Varying a nanobody against aldehyde-activating protein

The starting design is a 120-residue nanobody modelled against aldehyde-activating protein. It sits with its CDR2 loop laid across the target's strands and its CDR3 loop reaching toward a helical stretch. All structures and binding effects described here come from computation, and none was measured.

Target sequence: MIRAIHFTDLAEMREKRLAGSIYAGKPDDDGEIAFWYCCPCGCGLIAPLNAGRNFKPSGAGASWNWNGSQTEASLIPSVNHVGHWHGWLTDGYWKAV

Starting design: QLQLVESGGGLVQPGGSLRLSCEASGFTFSGEVMGWYRQAPGKQRELVAYIFLFDFRKYADSVKGRFTISRDNAKNTVYLQMNSLRPEDTAIYYCAKSYFLGDELVPDYWGKGTPVTVSS

The two are predicted to dock like this:
């Protein structure tokens, strides 16, 4: 189980590259955000997830329902970086499947 | 040798559709942001759409709901499906490889462009 350290500055998150760290972007006009995470496996990958605050964005591609908390962030469904890490972000912690 | 080759542009009537392709060589798509920009005469080049890891996609407000970006990693190719085309979509469309510098998207390599004309 890995604590999701949240950043308020994406440039700092990219520089530090802490495994399991997160950054929630500003919502667009539809309430959708880029929810950035650093893969909990420690490989250093930083990637965005298409998320909505308390809703799951519809449309093409994978999407996530974000509970709206940066410090106790939850995402539904699970996050799967194939070959690296698969699990859940729940109440500020990454929990492997 | 990095190379981006666009194709699929042309002349189309309003309401019509075009599918642009951008074939990349000299790199793999892992970690790079691929996108489409356009430049109309007398205007600045503007972002149309990009695609990144986990098929994360972003669109300019002017094209949302009409354009779809996609990729085929096996063919190292990015596509732009353009539906419900309007005269204001007339531009030269450029494929670009980009990276993030902090939260800023920075294009670092461009294709030569493919012209799209929408007129009756």
């Amino acid at each position: 189980m890995i604590r999701a350290i949240h950043f308020t500055d994406l440039a700092e998150m990219r520089e530090k590259r802490l495994a399991g760290s997160i950054y929630a972007g500003k919502p667009d006009d539809d309430g959708e955000i880029a929810f950035w995470y650093c893969c909990p496996c420690g490989c250093g990958l930083i990637a965005p997830l298409n998320a909505g605050r308390n809703f799951k964005p519809s449309g093409a591609g994978a999407s996530w329902n974000w509970n709206g908390s940066q410090t106790e962030a939850s995402l539904i469904p699970s996050v799967n970086h194939v070959g690296h890490w698969h699990g859940w972000l729940t109440d500020g912690y990454w929990k492997a499947v | 040798q990095l190379q981006l080759v666009e194709s699929g542009g042309g002349l189309v009537q309003p309401g019509g559709s075009l599918r642009l392709s951008c074939e990349a060589s000299g790199f793999t798509f892992s970690g790079e942001v691929m996108g489409w920009y356009r430049q109309a005469p007398g205007k600045q080049r503007e972002l149309v759409a990009y695609i990144f890891l986990f098929d994360f996609r972003k669109y300019a407000d002017s094209v949302k709901g009409r354009f779809t970006i996609s990729r085929d990693n096996a063919k190292n190719t990015v596509y732009l499906q353009m539906n419900s085309l309007r005269p204001e979509d007339t531009a030269i469309y450029y494929c670009a490889k980009s990276y993030f510098l902090g939260d800023e998207l920075v294009p670092d390599y461009w294709g030569k462009g493919t012209p799209v004309t929408v007129s009756s």

Residues are numbered sequentially along each chain, not by an antibody scheme. In CDR2, the binder's Phe52, Leu53, Phe54 and Phe56 cover a largely hydrophobic surface that includes target Trp36, Tyr37, Ala47, Pro48 and Leu49. In CDR3, Phe100 rests against target Arg14 and Trp36, Gly102 also meets Arg14, and Asp103 touches target Leu10. From the framework, Lys64 forms salt bridges with target Asp28 and Asp30, while Asp61 lies near the like charge of target Asp29.

The first candidate changes Gly31 to Asp in CDR1, where the glycine has no lasting contact with the target. The predicted result is about the same, so the starting design stays. The aspartate finds no partner either, which probably explains the indifference.

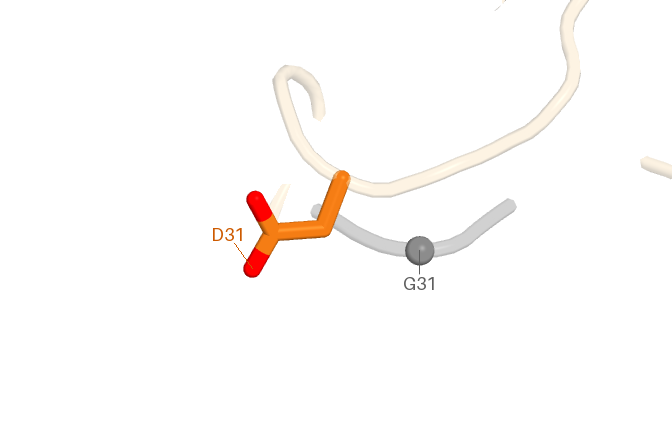
Gly31 to Asp, with the old side chain in gray and the new in orange; target residues, blue in these close-ups, are here too distant to draw. These views use one predicted model apiece and draw its polar contacts as dashes; the discussion ignores those that don't recur across predictions.

Next comes Gly102 to Glu in CDR3, at a residue that makes a backbone hydrogen bond to target Arg14. The candidate is level by the score and is not kept. Glutamate preserves the bond and adds contact with target Ala11, while binder Asp55 meets target Gly61. A bond made through the backbone can survive a change of side chain, as it appears to here.

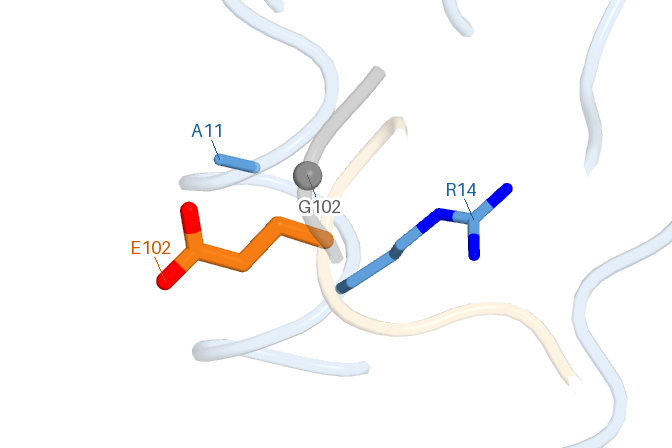
Gly102 to Glu, beside target Ala11 and Arg14.

The third candidate pairs Phe52 to Tyr with Asp103 to Glu. The phenylalanine lies against target Trp36 and Pro48, and the aspartate against target Leu10. The pair outperforms the start in silico and becomes the best design so far. Tyr52 keeps the same neighbours, while Glu103 retains Leu10 and also touches and hydrogen bonds to target Tyr23. Glutamate's extra carbon plausibly gives it the reach, but the two mutations arrive together and neither can take sole credit.

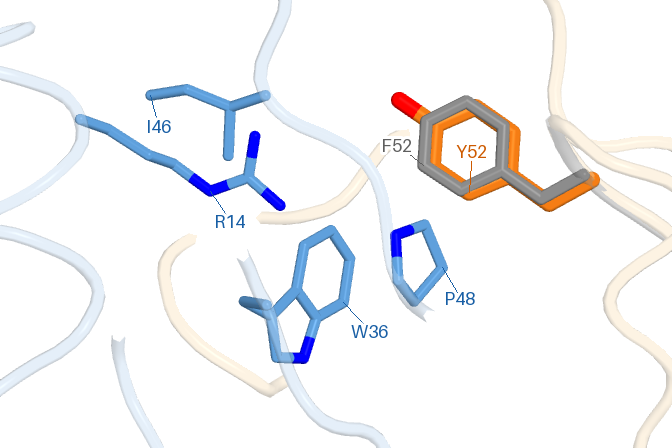
Phe52 to Tyr, with target Arg14, Trp36, Ile46 and Pro48.

Glu103 to Gln then alters the residue that meets target Leu10 and Tyr23. This is a predicted loss, and glutamate stays. Glutamine holds on to Leu10 but loses Tyr23, although binder Gly102 regains a steady bond to target Arg14. Because the two side chains are nearly the same size, length alone seems insufficient: a charged carboxylate is probably the better acceptor for the tyrosine hydroxyl.

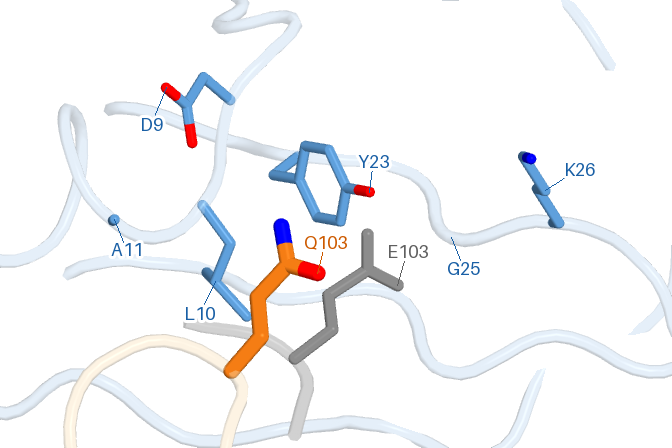
Glu103 to Gln, among target residues including Leu10, Ala11 and Tyr23.

In the best design so far, Gly102 only grazes target Leu10, Ala11 and Arg14. Changing Gly102 to Leu makes no appreciable difference to the prediction, and glycine remains. Leucine touches Ala11 and makes the backbone bond to Arg14, and binder Asp55 settles against target Gly61 and Ala62. Meanwhile binder Tyr52 loses target Trp36 and binder Lys64 loses target Asp28, so the changes may cancel.

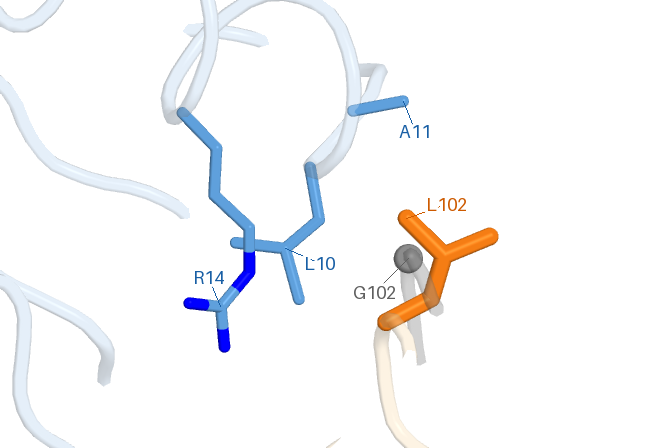
Gly102 to Leu, near target Leu10, Ala11 and Arg14.

Asp55 to Gly removes a CDR2 side chain that has no stable hold on the target. The result is a predicted gain, and the mutation is carried forward. Gly55 merely brushes target Gly61; elsewhere, binder Gly102 bonds to target Arg14 and binder Lys64 gives up its salt bridge to target Asp28. These contacts do not clearly explain the gain. Glycine may let the loop turn more comfortably between Phe54 and Phe56, or shedding a negative charge may help.

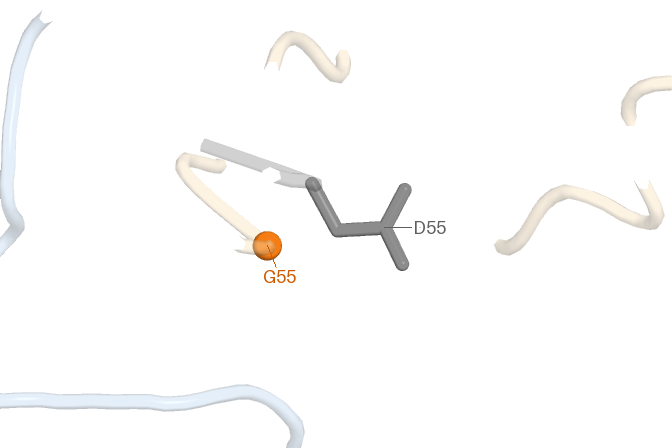
Asp55 to Gly, with no target residue near enough to draw.

The next mutation is Phe56 to Thr, replacing a ring that rests on target Ala34, Pro48, Leu49 and Asn50. It underperforms by a wide margin in silico and is dropped. The nanobody can no longer be placed reliably on the target, so there are no new contacts to read. A small polar side chain probably cannot cover the surface that the ring spans.

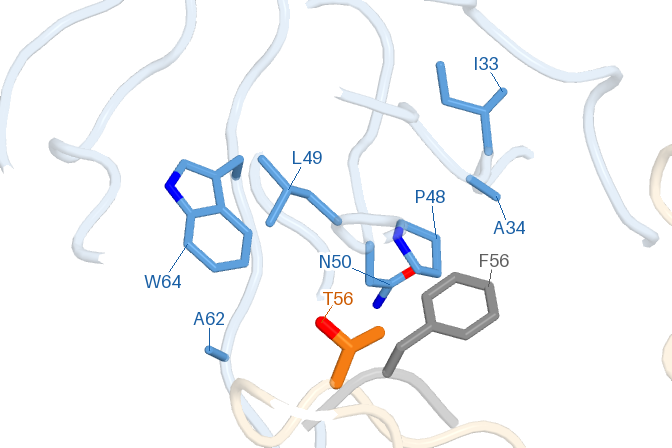
Phe56 to Thr, with target residues including Ala34, Pro48, Leu49 and Asn50.

Lys58 to Arg exchanges one positive residue for another in CDR2, where the lysine currently forms a salt bridge with target Asp28. The candidate is superior by the score and becomes the best design so far. Arg58 hydrogen bonds to target Asn50 in place of that bridge. Its broad guanidinium group offers several donors, and may secure the edge of the patch occupied by binder Phe56.

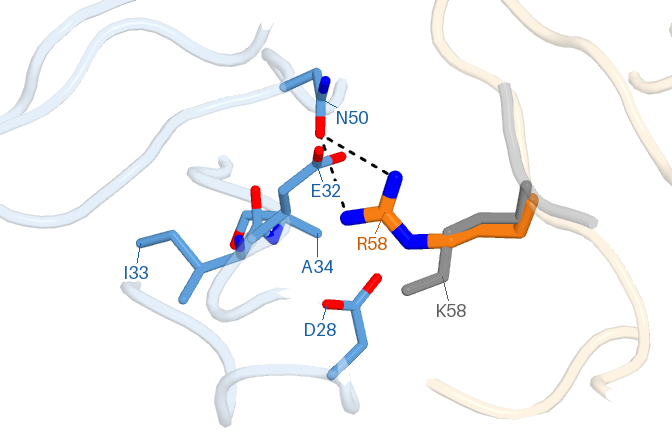
Lys58 to Arg, with target residues including Asp28, Glu32 and Asn50.

Binder Phe54 nestles among target Tyr37, Leu45, Ala47, Leu49 and His81. Changing Phe54 to Leu is expected to hurt, so the ring is retained. Leucine reaches only Tyr37 and Ala47, and the effect spreads: binder Leu53 loses target Leu45, and binder Arg57 loses target Ala60. This site seems to need the breadth of a ring as well as hydrophobic character.

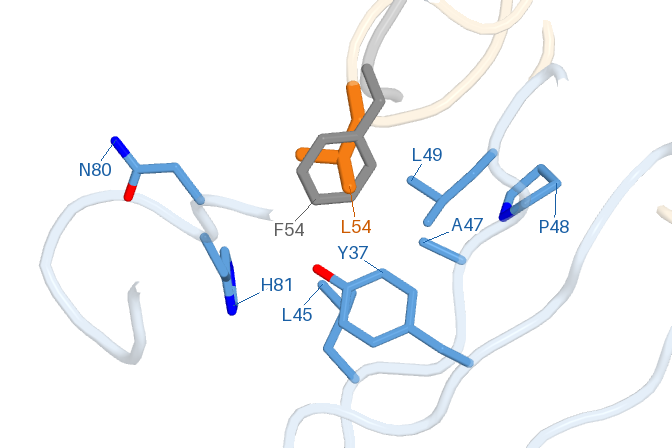
Phe54 to Leu, among target residues including Tyr37, Ala47, Leu49 and His81.

Another candidate combines Tyr52 to Phe with Phe54 to Ala. At this stage Tyr52 touches target Pro48, while Phe54 fills the site just described. The predicted loss is large, and neither mutation is kept. Phe52 contacts target Ala47 and Pro48, but Ala54 only skims target Ala62 and Trp64. Binder Leu53 loses Ala47, though binder Lys64 recovers target Asp28. Emptying the Phe54 site is the likelier cause, given the leucine result, but the pair does not isolate it.

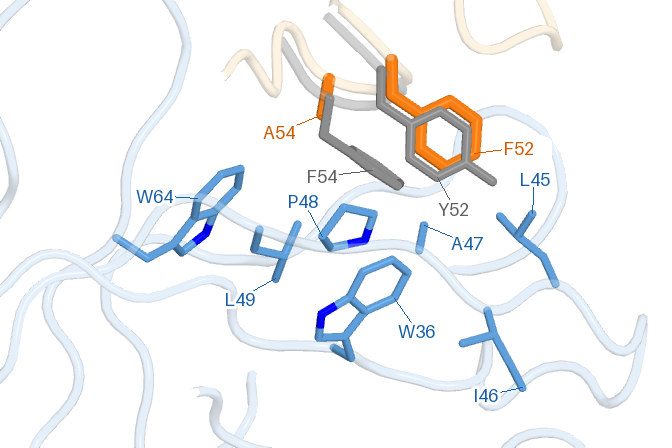
Phe54 to Ala and Tyr52 to Phe, with target residues including Ala47, Pro48 and Trp64.

The same two rings, with the same starting contacts, are next changed by Tyr52 to Met and Phe54 to Met. This candidate is far inferior by the score and is set aside. Met52 touches target Trp36 and Pro48, Met54 keeps only target Leu49, and binder Leu53 again loses target Ala47. Flexible chains probably substitute poorly for flat, rigid rings on this surface, although each mutation's share is unknown.

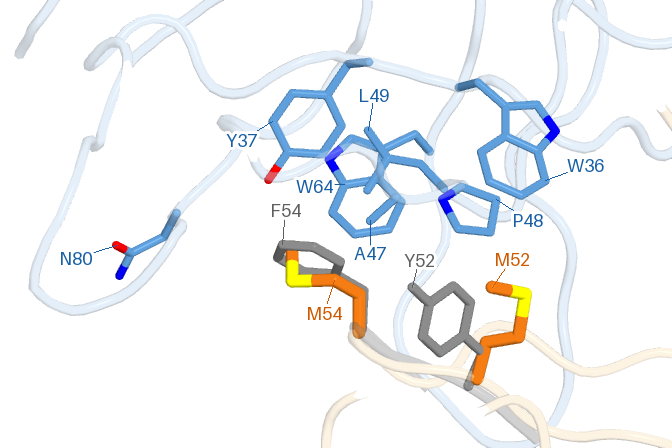
Phe54 to Met and Tyr52 to Met, with target residues including Trp36, Tyr37, Pro48 and Leu49.

Phe56 to Tyr and Glu103 to Tyr alter both loops at once. Phe56 covers target Ala34, Pro48, Leu49 and Asn50, and Glu103 meets target Leu10 and Tyr23. Together the mutations are expected to hurt badly, and both are discarded. Yet the tyrosines keep the same partners, including the hydrogen bond to Tyr23, so the contacts leave the result unexplained. A poorly accommodated hydroxyl at 56 and the loss of charge at 103 are both possibilities.

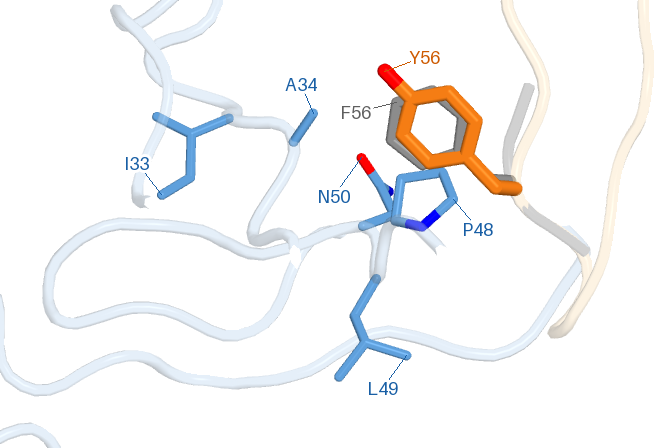
Phe56 to Tyr, beside target Ile33, Ala34, Pro48, Leu49 and Asn50.

Glu104 to Asp shortens a CDR3 side chain that has no persistent target partner. The prediction hardly moves, and Glu104 stays. Aspartate is equally unengaged, which suggests that the length of this acid matters little.

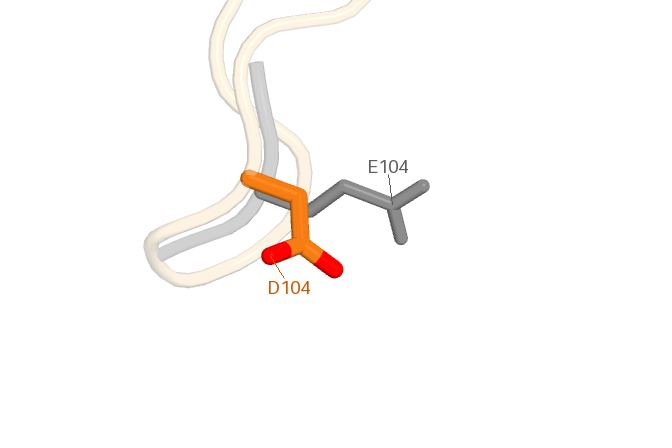
Glu104 to Asp, with no target residue within drawing range.

Phe56 to Val is then combined with Gly102 to Val, changing the ring that lies over target Pro48 and its neighbours and the residue that bonds to target Arg14. The candidate underperforms severely in silico and is not kept. No dependable bound arrangement emerges. Loss of the ring is the stronger suspect, since threonine at 56 has a similar effect and position 102 tolerates glutamate and leucine, but valine at 102 is not tested alone.

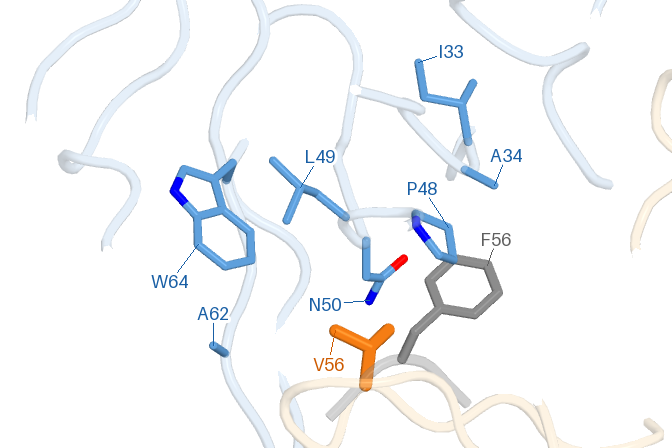
Phe56 to Val, with target residues including Ala34, Pro48, Leu49 and Asn50.

The following candidate joins Tyr52 to Met with Gly102 to Gln, at residues that contact target Pro48 and Arg14 respectively. A large predicted loss follows, leaving the best design so far unchanged. Met52 touches target Trp36 and Pro48, Gln102 keeps the backbone bond and adds target Ala11, and binder Phe100 gains Arg14. However, binder Leu53 loses target Ala47, and binder Glu103 no longer lies snugly against target Leu10 and Tyr23. Both loops may have shifted, and either mutation could contribute.

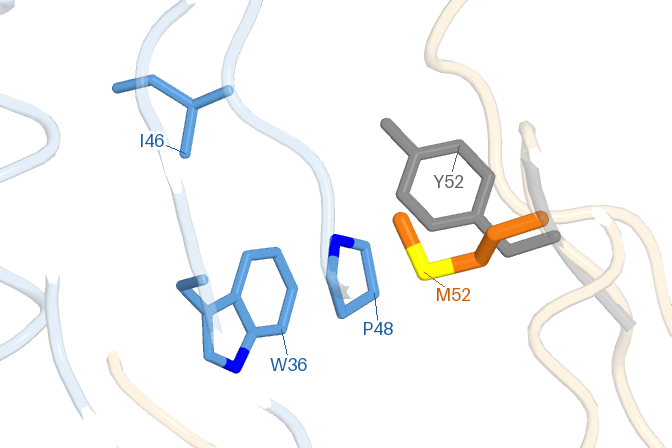
Tyr52 to Met, beside target Trp36, Ile46 and Pro48.

Glu103 to Met puts an uncharged chain in place of the acid that touches target Leu10 and bonds to target Tyr23. It is inferior by the score, so glutamate is retained. Like glutamine, methionine keeps Leu10 and loses Tyr23, supporting the inference that the link to this tyrosine is valuable.

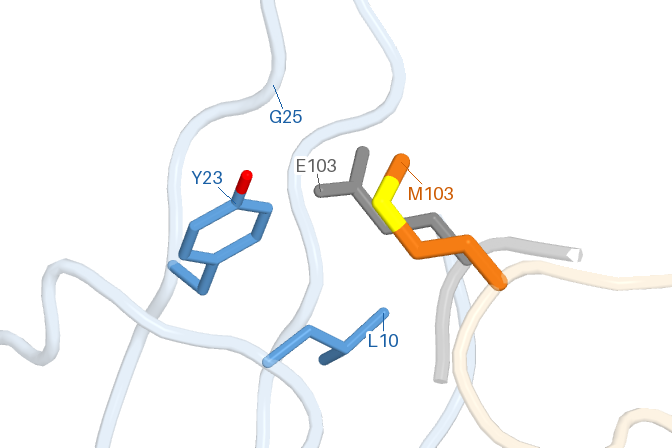
Glu103 to Met, with target Leu10, Tyr23 and Gly25.

Ser98 to Gly trims a CDR3 residue that makes no regular contact with the target. The outcome is neutral in silico, and serine stays. Glycine makes no steady contact either, and any added flexibility appears to matter little.

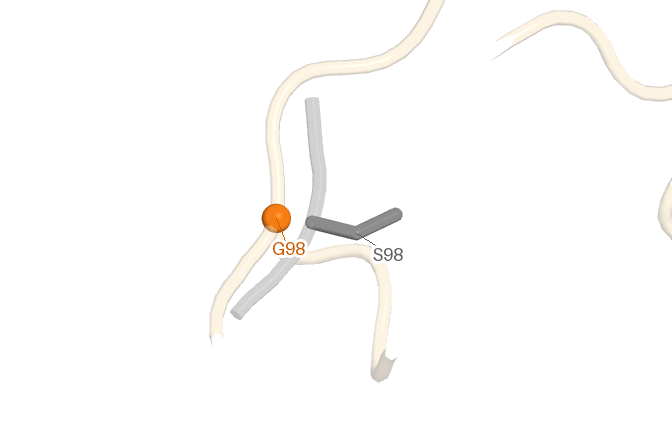
Ser98 to Gly, with no target residue close enough to show.

The best design overall carries Phe52 to Tyr, Asp55 to Gly, Lys58 to Arg and Asp103 to Glu. It far outperforms the start in silico, and its interface is predicted with confidence.

Final design: QLQLVESGGGLVQPGGSLRLSCEASGFTFSGEVMGWYRQAPGKQRELVAYIYLFGFRRYADSVKGRFTISRDNAKNTVYLQMNSLRPEDTAIYYCAKSYFLGEELVPDYWGKGTPVTVSS

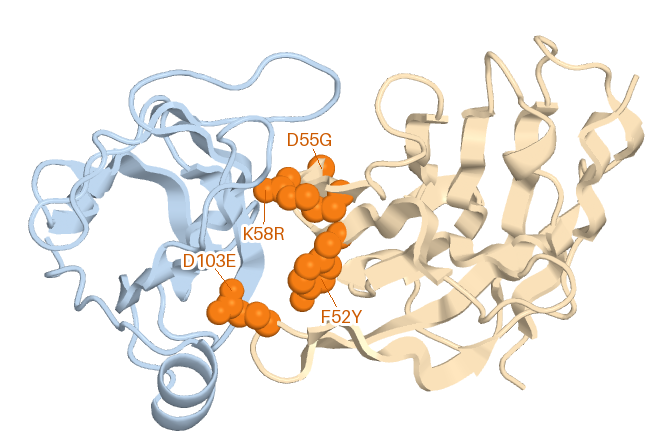
The final complex, with the target in pale blue, the binder in pale orange and the side chains that differ from the start as orange spheres.

For this target, the predictions favor a binder whose CDR2 lays aromatic rings across the hydrophobic strands: Phe54 among target Tyr37, Leu49 and His81, and Phe56 over target Ala34 and Pro48, with binder Leu53 alongside. Tyrosine at 52 fits this picture, though its own contribution is never isolated. Around the rings, the predictions favor glycine at 55 and an arginine at 58 that reaches target Asn50. In CDR3 they favor glutamate at 103, bonded to target Tyr23, while position 102 keeps its backbone bond to target Arg14 with several side chains. The substitutions tried at binder positions 31, 98 and 104 offer little. The changes to avoid, by these predictions, are smaller or nonaromatic residues at 54 and 56, uncharged replacements at 103, and the combinations that put methionine at 52 or tyrosine at both 56 and 103.